# Design log: an antibody Fv against an HTH cro/C1-type domain protein

Target, an HTH cro/C1-type domain-containing protein (possibly one domain of it): METFEKNLKALRKSRNLSLQELATRLNKNYNVKFSKTSIDRWERGESSPSMDHASALAHFFGISLDELSGIKEMKEKEPITLAAHLEGELKQEDVDYIMSLIDRFKKEDK

Starting antibody Fv, with HC and LC each numbered sequentially from 1: VH: EVQLQESGPSLVKPSQTLSLTCSVTGDSISSQVWNWIRKFPGNKLEYMGYINLYGKTYYNPSLESRISITRDTSKNQYYLQLNSVTTEDTATYFCAREDIILGMDYWGQGTTLTVSS VL: QAVVTQESALTTSPGETVTLTCRSSTGAVGDVEDVNWVQEKPDHLFTGLIGGTSNRFPGVPARFSGSLIGDKAALTITGAQTEDEAIYFCALFIKNVYVFGGGTKLTVL

Structure prediction before any mutation:
């Protein structure tokens, strides 16, 4: 069973982001304010994000609110996120090739 | 692949307004953070500011009274406007994408602006 | 205001390991909120290398790695190659703006 707290921590770790780096990226990208202290408390289950914070987190990680909350199983949605997950299991040149194919298909869909 | 291309005048007179365009292909302007950076003669880079996914801007305090960054999502372009230029604004100007997860990954080729009377 | 300091120049040889560093004038841990490493090759060819402390961008060779050493950001090239000869900039994100270092000219002889 996946919980919001575990999902948030797993997502942050999978992108190789510290608490401060995640807060900084979120503050740059969105109009809602984040702090590393708040994210840390959310990851430990000591508090819950507002709907605005949860919506920004879901958008940042490329998942639905249901997936973030643990109601629905998470799926890979971002090619860059996929590359990050595969980096330790594939040679970098193979990851690069896969990413180039993804970019090509994304262009063709437009 | 993502490509950025700066365009604008190469020469501007002191006290005029500099206006530059960054044209983006291979990505949507609404999906990332977009930066302006300039490189002065010598090896000095100065960060100018960014526009985020929702059109919110942040500017280097040193430029805050003179700078404006805007975008047109229908043309997939974003813009730099710098008012009241002086010879100290002579530089090569770059636009750069900042991937929301990774960081500043793609840069344009730069456009050189000379401010001279 | 913050000043970001890098080595002005470093020389290495093919196959050697070299580490470039990047430090804020304040030295304050809480003031540096994000890091980027960027490579400049001739004709103003800028390419992002690393975002955050250690996230290597897709397509960047595995010999490039990022880390923190004390209050400094570090870029390490393990097994330098001749094509790595370039100028390397760090940018430290502080209070909603990047502050660029002066760049390190890396020569590979």
């Amino acid at each position: 069973m996946e919980t919001f707290e575990k999902n948030l921590k797993a997502l942050r770790k999978s992108r190789n982001l510290s608490l401060q780096e995640l807060a900084t990226r979120l503050n740059k990208n969105y109009n809602v304010k984040f702090s590393k202290t708040s994210i840390d408390r959310w990851e430990r289950g000591e508090s819950s994000p507002s709907m605005d914070h949860a919506s920004a987190l879901a958008h940042f990680f490329g998942i639905s609110l249901d997936e973030l909350s643990g109601i629905k199983e998470m799926k890979e949605k971002e090619p860059i996120t996929l590359a990050a997950h595969l980096e330790g299991e594939l040679k970098q040149e193979d990851v690069d090739y896969i990413m180039s194919l993804i970019d090509r298909f994304k262009k063709e869909d437009k | 692949e993502v490509q950025l291309q700066e365009s604008g005048p190469s020469l501007v007179k002191p006290s005029q307004t500099l206006s530059l365009t960054c044209s983006v292909t291979g990505d949507s302007i609404s999906s990332q953070v977009w930066n302006w950076i300039r490189k002065f003669p010598g090896n000095k880079l100065e960060y100018m500011g960014y526009i985020n996914l929702y059109g919110k801007t942040y500017y280097n305090p040193s430029l805050e009274s003179r700078i404006s960054i805007t975008r047109d999502t229908s043309k997939n372009q974003y813009y730099l406007q710098l008012n009241s230029v002086t010879t100290e604004d002579t530089a090569t100007y770059f636009c750069a994408r900042e991937d929301i997860i990774l960081g500043m990954d793609y840069w344009g080729q730069g456009t050189t602006l000379t401010v001279s009377s | 205001q913050a000043v970001v300091t890098q080595e002005s120049a470093l020389t290495t040889s093919p196959g050697e390991t070299v580490t470039l560093t990047c430090r804020s004038s304040t030295g304050a841990v809480g003031d540096v909120e994000d890091v980027n490493w960027v490579q400049e090759k001739p004709d103003h060819l800028f390419t992002g290398l690393i975002g955050g402390t250690s996230n290597r961008f897709p397509g960047v060779p595995a010999r490039f790695s990022g880390s923190l050493i004390g209050d400094k950001a570090a870029l390490t090239i393990t097994g330098a190659q001749t094509e790595d000869e370039a100028i390397y900039f760090c940018a430290l994100f502080i209070k909603n703006v990047y502050v660029f270092g002066g760049g390190t000219k890396l020569t590979v002889l």

Every structure and every effect on binding given here was computed by a structure prediction model; none was measured in a laboratory.

## HC K56Y

The first variant carried one mutation in CDR-H2, K56Y. In the starting design, the first incumbent, HC K56 lay against target N31.

Here K56Y was predicted to keep binding about steady, so K56 stayed. The new tyrosine covered the same N31, while HC V33 and HC I100 each lost a contact with N29. K56 had no acidic partner on the target, which may be why its charge was not missed.

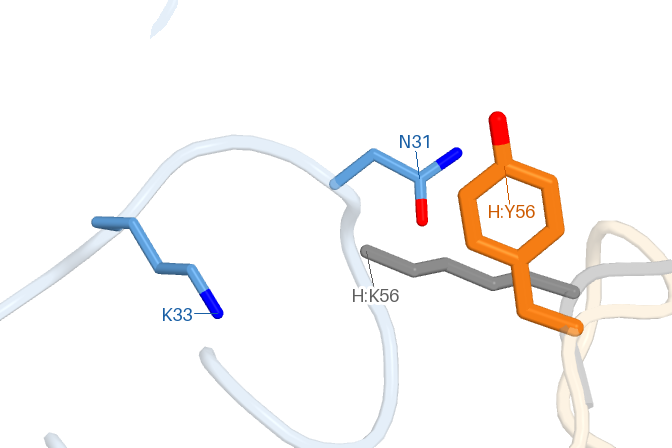
Close-up of HC K56Y with target residues N31 and K33; the old side chain is gray, the new one orange and the target blue. The close-ups each come from a single predicted structure, whose polar contacts are dashed; the description keeps to bonds found in a majority of the models.

## HC N52I with LC Y98F

This variant paired N52I in CDR-H2 with Y98F in CDR-L3. The side chain of HC N52 hydrogen-bonded to N31 and to the backbone of K28 and N29, and also lay against N29. LC Y98 hydrogen-bonded to K28.

The pair was predicted to weaken binding to the target severely, and the incumbent stood. No reliable pose came back, so the new contacts are unknown. Both mutations removed polar groups that had been hydrogen-bonding, a likely cause, though the two losses cannot be separated.

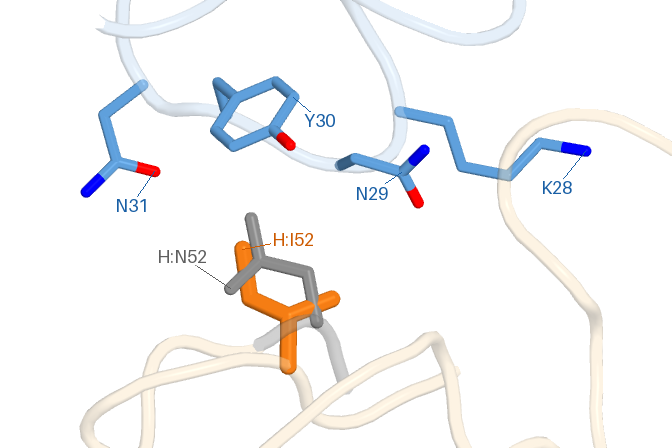
Close-up of HC N52I, with the variant laid onto the earlier design's pose, near target K28, N29, Y30 and N31.

## HC N52Y with HC Y54T

Two CDR-H2 mutations came together: N52Y, at the asparagine just described, and Y54T, where the tyrosine rested against target Y30.

With both made, the binder was expected to bind the target far worse, and neither was kept. The pose was again unreliable. One plausible reason is size: a bulky ring replaced a compact amide at 52, while a small side chain replaced a ring at 54. The variant does not show which mattered more.

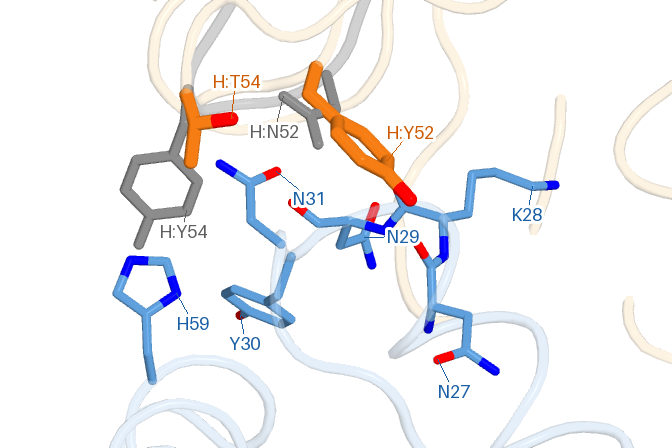
Close-up of HC N52Y and Y54T, with the variant laid onto the earlier design's pose, near target N27 to N31 and H59.

## HC G103A with LC N55G and LC P58L

Three mutations were made: G103A in CDR-H3, and N55G and P58L in CDR-L2. HC G103 only grazed target R25, and LC P58 only grazed Q92 and D96. LC N55 did more, with its side chain hydrogen-bonded to N16 and to the backbone of R15 and N16.

The predicted outcome for binding was a decline, and the incumbent was unchanged. No trustworthy pose was available. Glycine has no side chain with which to replace the N55 hydrogen bonds, which may have contributed, but the three effects remain tangled.

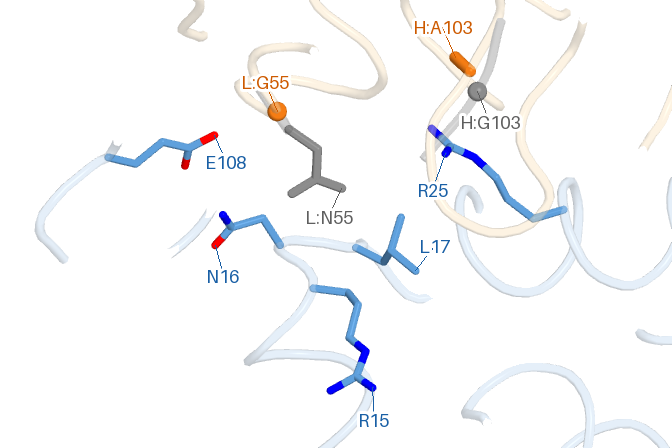
Close-up of LC N55G and HC G103A with target R15, N16, L17, R25 and E108.

## HC E98D

A single mutation in CDR-H3 shortened an acidic side chain: E98D. HC E98 lay against target K28 and formed a salt bridge with it.

In comparison to the incumbent, the binder carrying E98D showed a predicted gain in affinity for the target. It became the new incumbent, with D98 carried forward. D98 kept K28 and added a salt bridge with R25, while the backbone of neighboring HC D99 gained a hydrogen bond to R25. An acid facing two basic residues is a likely reason, although HC N52 and LC T53 each lost a hydrogen bond.

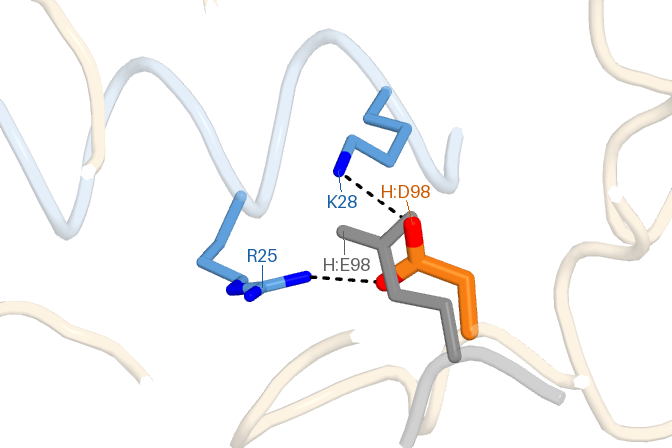
Close-up of HC E98D with target residues R25 and K28.

## HC L53F with HC D98F

This variant put phenylalanine at two heavy-chain positions, L53F in CDR-H2 and D98F in CDR-H3. HC L53 lay against target N29; D98 held the salt bridges with R25 and K28.

The binder was altered by both, and its predicted grip on the target was greatly loosened. D98 and L53 were retained. F53 reached N29, Y30 and H59, yet F98 touched only R25. Phenylalanine cannot form a salt bridge, so the lost charge at 98 probably outweighed the wider contact at 53, though the two were not tested apart.

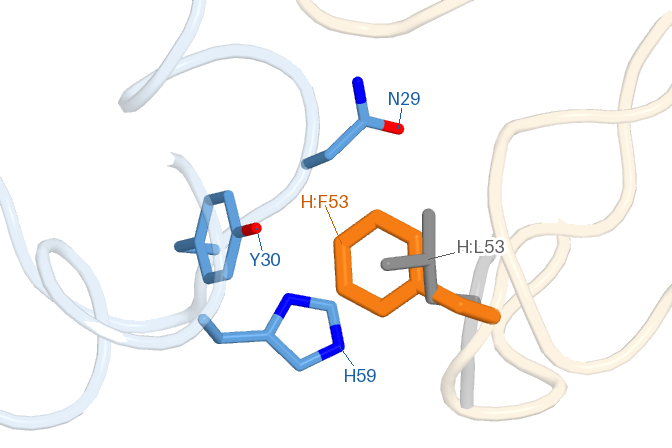
Close-up of HC L53F, with the old binder laid onto the new pose, near target N29, Y30 and H59.

## HC N52Q with HC D98W and LC F93N

Three mutations were combined: N52Q in CDR-H2, D98W in CDR-H3 and F93N in CDR-L3. HC N52 still hydrogen-bonded to N31 and the backbone of N29, D98 bridged R25 and K28, and LC F93 lay against T24 and K28.

Here the trio was predicted to lower binding sharply, and none was adopted. The pose could not be trusted. Losing the acid at 98 is a reasonable suspect, but N52Q and F93N may have contributed as well.

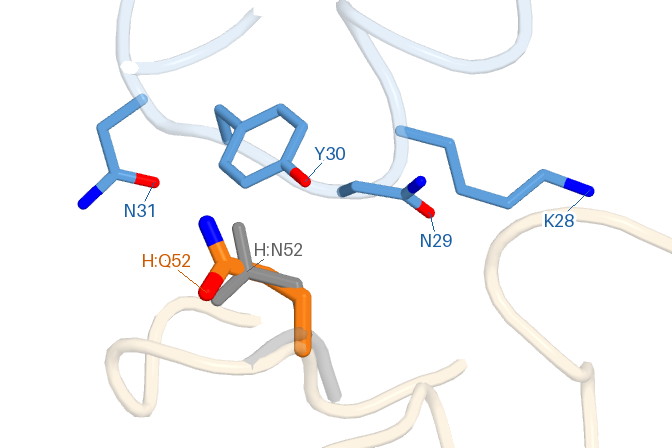
Close-up of HC N52Q, with the variant laid onto the earlier design's pose, near target K28, N29, Y30 and N31.

## HC N52Y with HC D99E and LC E33K

N52Y returned, now with D99E in CDR-H3 and E33K in CDR-L1. HC D99 reached R25 through its backbone. LC E33 hydrogen-bonded to T24 through its backbone and also lay against that residue.

This combination was predicted to weaken binding to the target severely, leaving the incumbent in place. With no dependable pose, the contacts offer no explanation. Tyrosine's bulk at 52 remained a possible problem, unproven because it had again arrived in company.

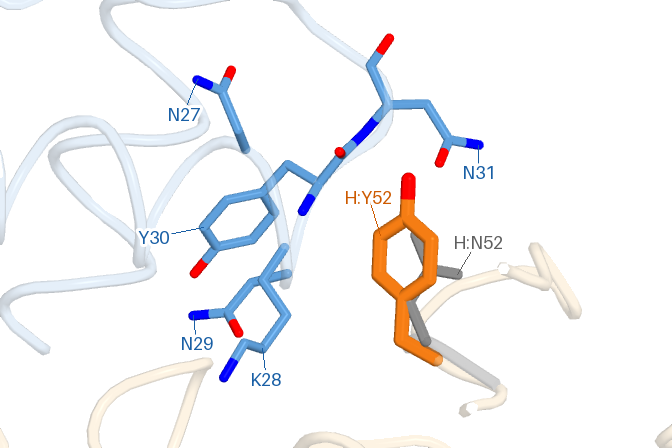
Close-up of HC N52Y, with the variant laid onto the earlier design's pose, near target N27, K28, N29, Y30 and N31.

## HC G103T with LC E33P

The next variant joined G103T in CDR-H3 to E33P in CDR-L1. HC G103 made only slight contact with R25; LC E33 held T24 as before.

If both were made, the model expected the binder to bind the target worse, so neither was kept. T103 gained a hydrogen bond to R25, and P33 moved its contact to Q20. Meanwhile, D98 lost its salt bridge with R25 and its packing against K28, and D99 lost its backbone hydrogen bond. That weakened acid-to-base contact may explain the decline, whichever mutation caused it.

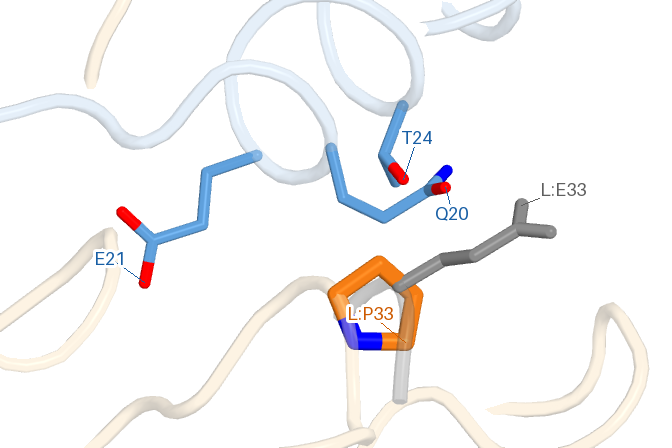
Close-up of LC E33P with target residues Q20, E21 and T24.

## HC S30T with HC Y54D and LC D34F

Three mutations were made: S30T in CDR-H1, Y54D in CDR-H2 and D34F in CDR-L1. HC S30 had no steady target contact. HC Y54 lay against Y30 and N31. LC D34 formed a salt bridge with R25 but sat close to E21, another acid.

The predicted outcome for binding was an improvement, and all three were carried forward in a new incumbent. The D54 side chain hydrogen-bonded to the backbone of N31, and F34 lay against E21, T24 and R25. T30 still touched nothing steadily. Removing a negative charge from beside E21 may have helped, but the gain belongs to the set.

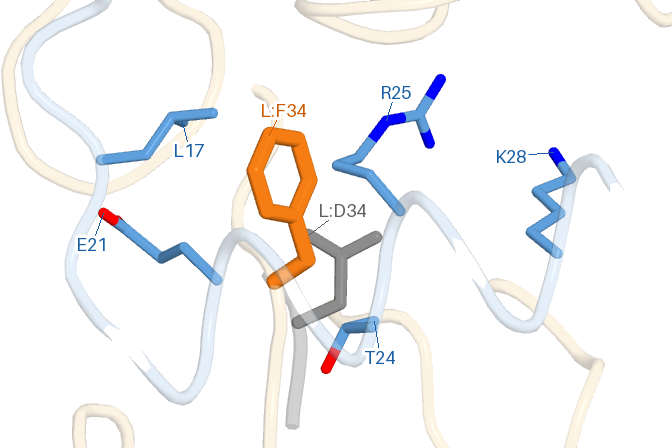
Close-up of LC D34F with target residues L17, E21, T24, R25 and K28.

## LC Y98W

One CDR-L3 mutation was tested alone: Y98W. In the incumbent, LC Y98 hydrogen-bonded to target R25.

In comparison to the incumbent, the binder carrying Y98W showed a large predicted loss of affinity for the target, and Y98 remained. No reliable pose was produced. Tryptophan is larger and lacks tyrosine's hydroxyl, so either difference could be responsible.

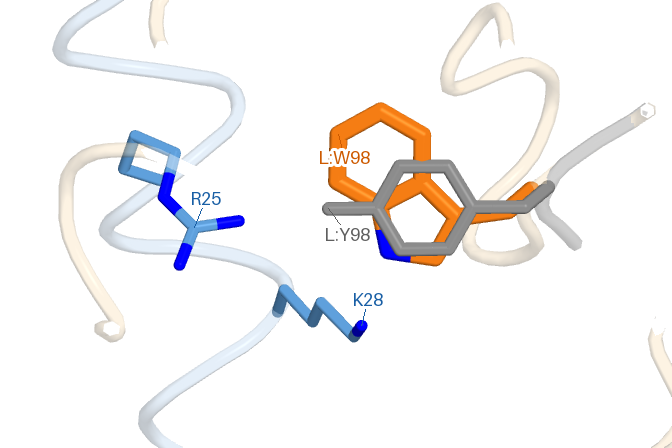
Close-up of LC Y98W, with the variant laid onto the earlier design's pose, near target R25 and K28.

## HC D54W

D54W changed CDR-H2 alone. HC D54 lay against N31, with its side chain hydrogen-bonded to that residue's backbone.

The binder was altered by D54W, and its modelled grip on the target was greatly loosened; D54 stayed. W54 covered Y30 and N31 but lost the hydrogen bond, and the backbone pairing of HC L53 with N29 disappeared too. Losing these polar contacts is a likely reason, although the contacts do not fully account for so large a drop.

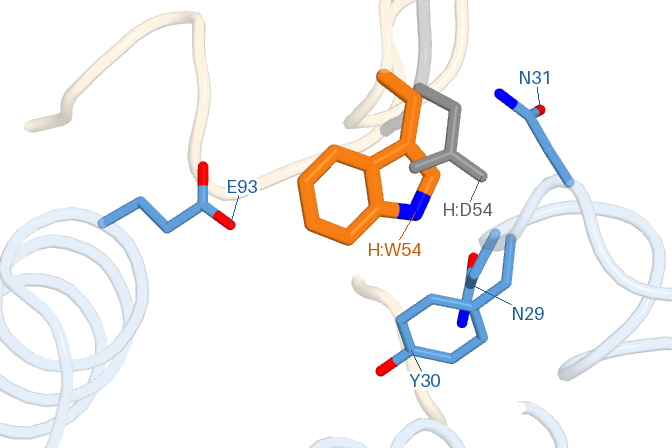
Close-up of HC D54W, with the old binder laid onto the new pose, near target N29, Y30, N31 and E93.

## HC Y50I with HC D54T

Two more CDR-H2 mutations were paired: Y50I and D54T. HC Y50 lay against target K28, and D54 held the backbone of N31.

Here the pair was predicted to lower binding sharply, and both original residues remained. There was no reliable pose to read. Y50I removed an aromatic ring from beside a lysine and D54T removed a charge; either could have hurt.

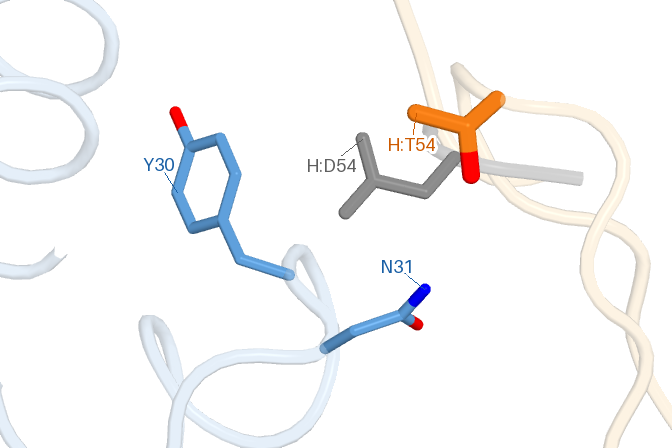
Close-up of HC D54T, with the variant laid onto the earlier design's pose, near target Y30 and N31.

## HC Y50D

Position 50 was then changed alone, by Y50D, at the tyrosine resting against K28.

Y50D was predicted to weaken binding to the target severely, so Y50 was kept. D50 did form a salt bridge with K28, but HC N35 and HC Y47 lost their hydrogen bonds to the same lysine, and HC V33 lost N29. The new charge pair probably did not make up for the missing ring and these neighboring contacts.

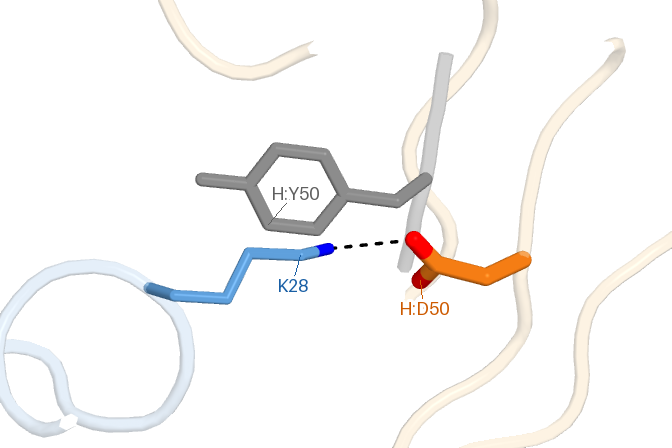
Close-up of HC Y50D with target residue K28.

## HC L53I with HC L102Y

This variant carried L53I in CDR-H2 and L102Y in CDR-H3. HC L53 paired with N29 backbone to backbone and lay against N29 and Y30. HC L102 made only marginal contact with R25.

With both made, the binder was expected to bind the target better. Both were carried forward, giving a new incumbent. I53 kept its earlier contacts and added H59. Y102 lay against R15 and L17, its side chain hydrogen-bonded to the backbone of R15. The added contacts are a plausible reason, despite LC N55 losing its hydrogen bonds to the backbone of R15 and N16.

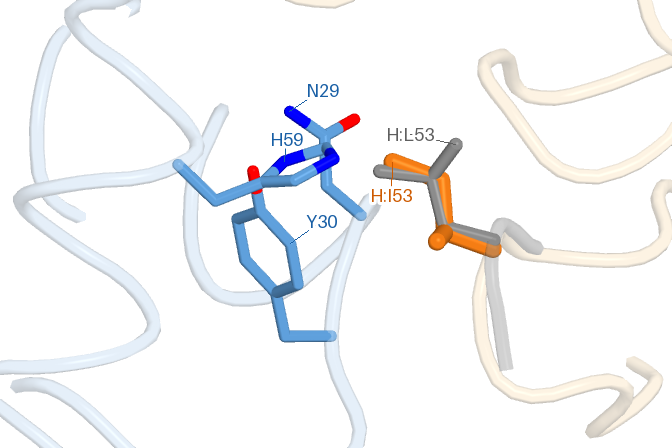
Close-up of HC L53I with target residues N29, Y30 and H59.

## HC D98L with HC G103L

Two leucines were placed in CDR-H3: D98L, at the acid bridging R25 and K28, and G103L, at the glycine beside R25.

The predicted outcome for binding was a steep decline, and the incumbent stood. The pose was not dependable. Leucine cannot replace the charge of D98, a likely cause, though the added bulk at 103 may also have mattered.

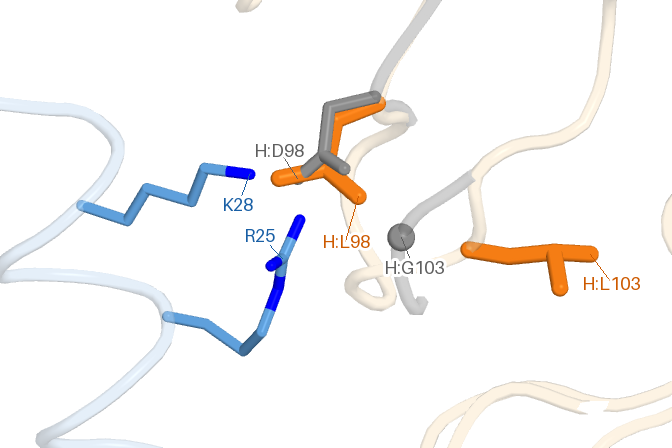
Close-up of HC D98L and G103L, with the variant laid onto the earlier design's pose, near target R25 and K28.

## HC Y102L with LC K95S

Y102L restored the earlier leucine in CDR-H3, accompanied by K95S in CDR-L3. HC Y102 contacted R15 and L17; LC K95 had no steady target contact.

In comparison to the incumbent, this binder showed almost no predicted change in affinity for the target, and the incumbent was retained. L102 returned to slight contact with R25, S95 touched nothing steadily, and LC N55 regained its hydrogen bond to the backbone of R15. That recovery may have offset the loss of Y102's contacts.

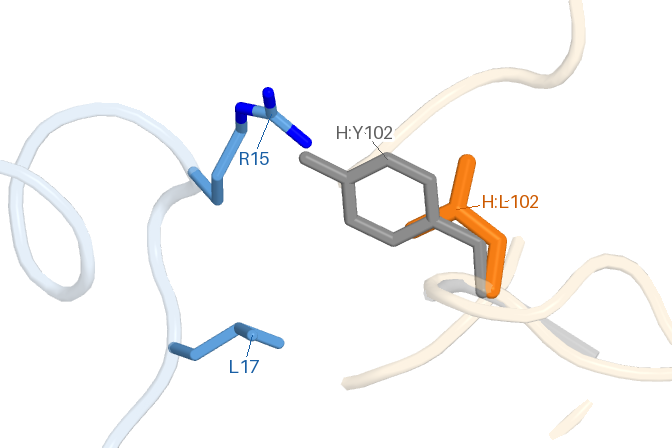
Close-up of HC Y102L with target residues R15 and L17.

## HC D54H with HC Y102E

D54H in CDR-H2 was combined with Y102E in CDR-H3. HC D54 held the backbone of N31, and Y102 held R15 and L17.

The binder was altered by both, and its predicted grip on the target was greatly loosened; neither mutation was kept. No trustworthy pose explained the drop. Loss of D54's acidic side chain is one possible cause, but Y102E could have contributed.

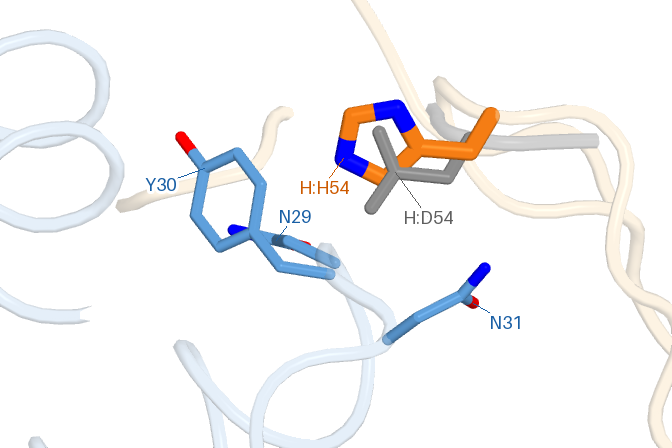
Close-up of HC D54H, with the variant laid onto the earlier design's pose, near target N29, Y30 and N31.

## Final design

The overall best was the incumbent formed by L53I with L102Y. Relative to the start it carried HC S30T, L53I, Y54D, E98D and L102Y, plus LC D34F, and it was predicted to bind far better.

Final design, HC and LC: VH: EVQLQESGPSLVKPSQTLSLTCSVTGDSITSQVWNWIRKFPGNKLEYMGYINIDGKTYYNPSLESRISITRDTSKNQYYLQLNSVTTEDTATYFCARDDIIYGMDYWGQGTTLTVSS VL: QAVVTQESALTTSPGETVTLTCRSSTGAVGDVEFVNWVQEKPDHLFTGLIGGTSNRFPGVPARFSGSLIGDKAALTITGAQTEDEAIYFCALFIKNVYVFGGGTKLTVL

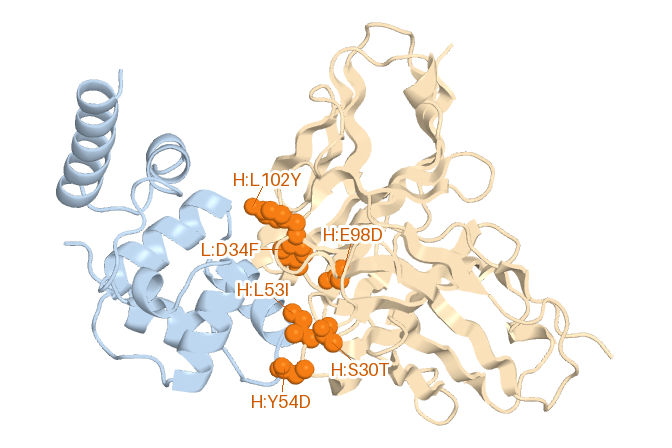
The whole final complex, with the target pale blue, the binder pale orange and the side chains that differ from the start shown as orange spheres.

## What this target wants from a binder

The predictions favor an acid at HC 98, facing the target's basic R25 and K28. Aspartate did better than glutamate when tested alone; phenylalanine, tryptophan and leucine all appeared in much weaker combinations.

They also favor tyrosine at HC 50, against K28. Aspartate alone did badly there despite its salt bridge, so charge is not a universal answer to this lysine. LC Y98 likewise looks worth keeping: tryptophan alone was costly, and phenylalanine failed in company.

Around N29 to N31, asparagine at HC 52 is the cautious choice, since isoleucine, tyrosine and glutamine all appeared in poor combinations, never alone. Aspartate suits HC 54. Tyrosine served there in the starting design, but tryptophan alone was much worse, and threonine and histidine fared badly alongside other mutations. At HC 53, a compact hydrophobic residue fits, with isoleucine part of a favorable pair.

On the light chain, phenylalanine at 34 came with a shared gain, supporting an uncharged ring near E21. HC 56 and HC 102 seem more forgiving: lysine and tyrosine were close at 56, as were tyrosine and leucine at 102, the latter with K95S present.

What to avoid, then, is giving up the acid at HC 98, the ring at HC 50 or the polar side chain at HC 52, and adding bulk at HC 54. Replacing the glycine at HC 103 also calls for caution, though its effect was never isolated.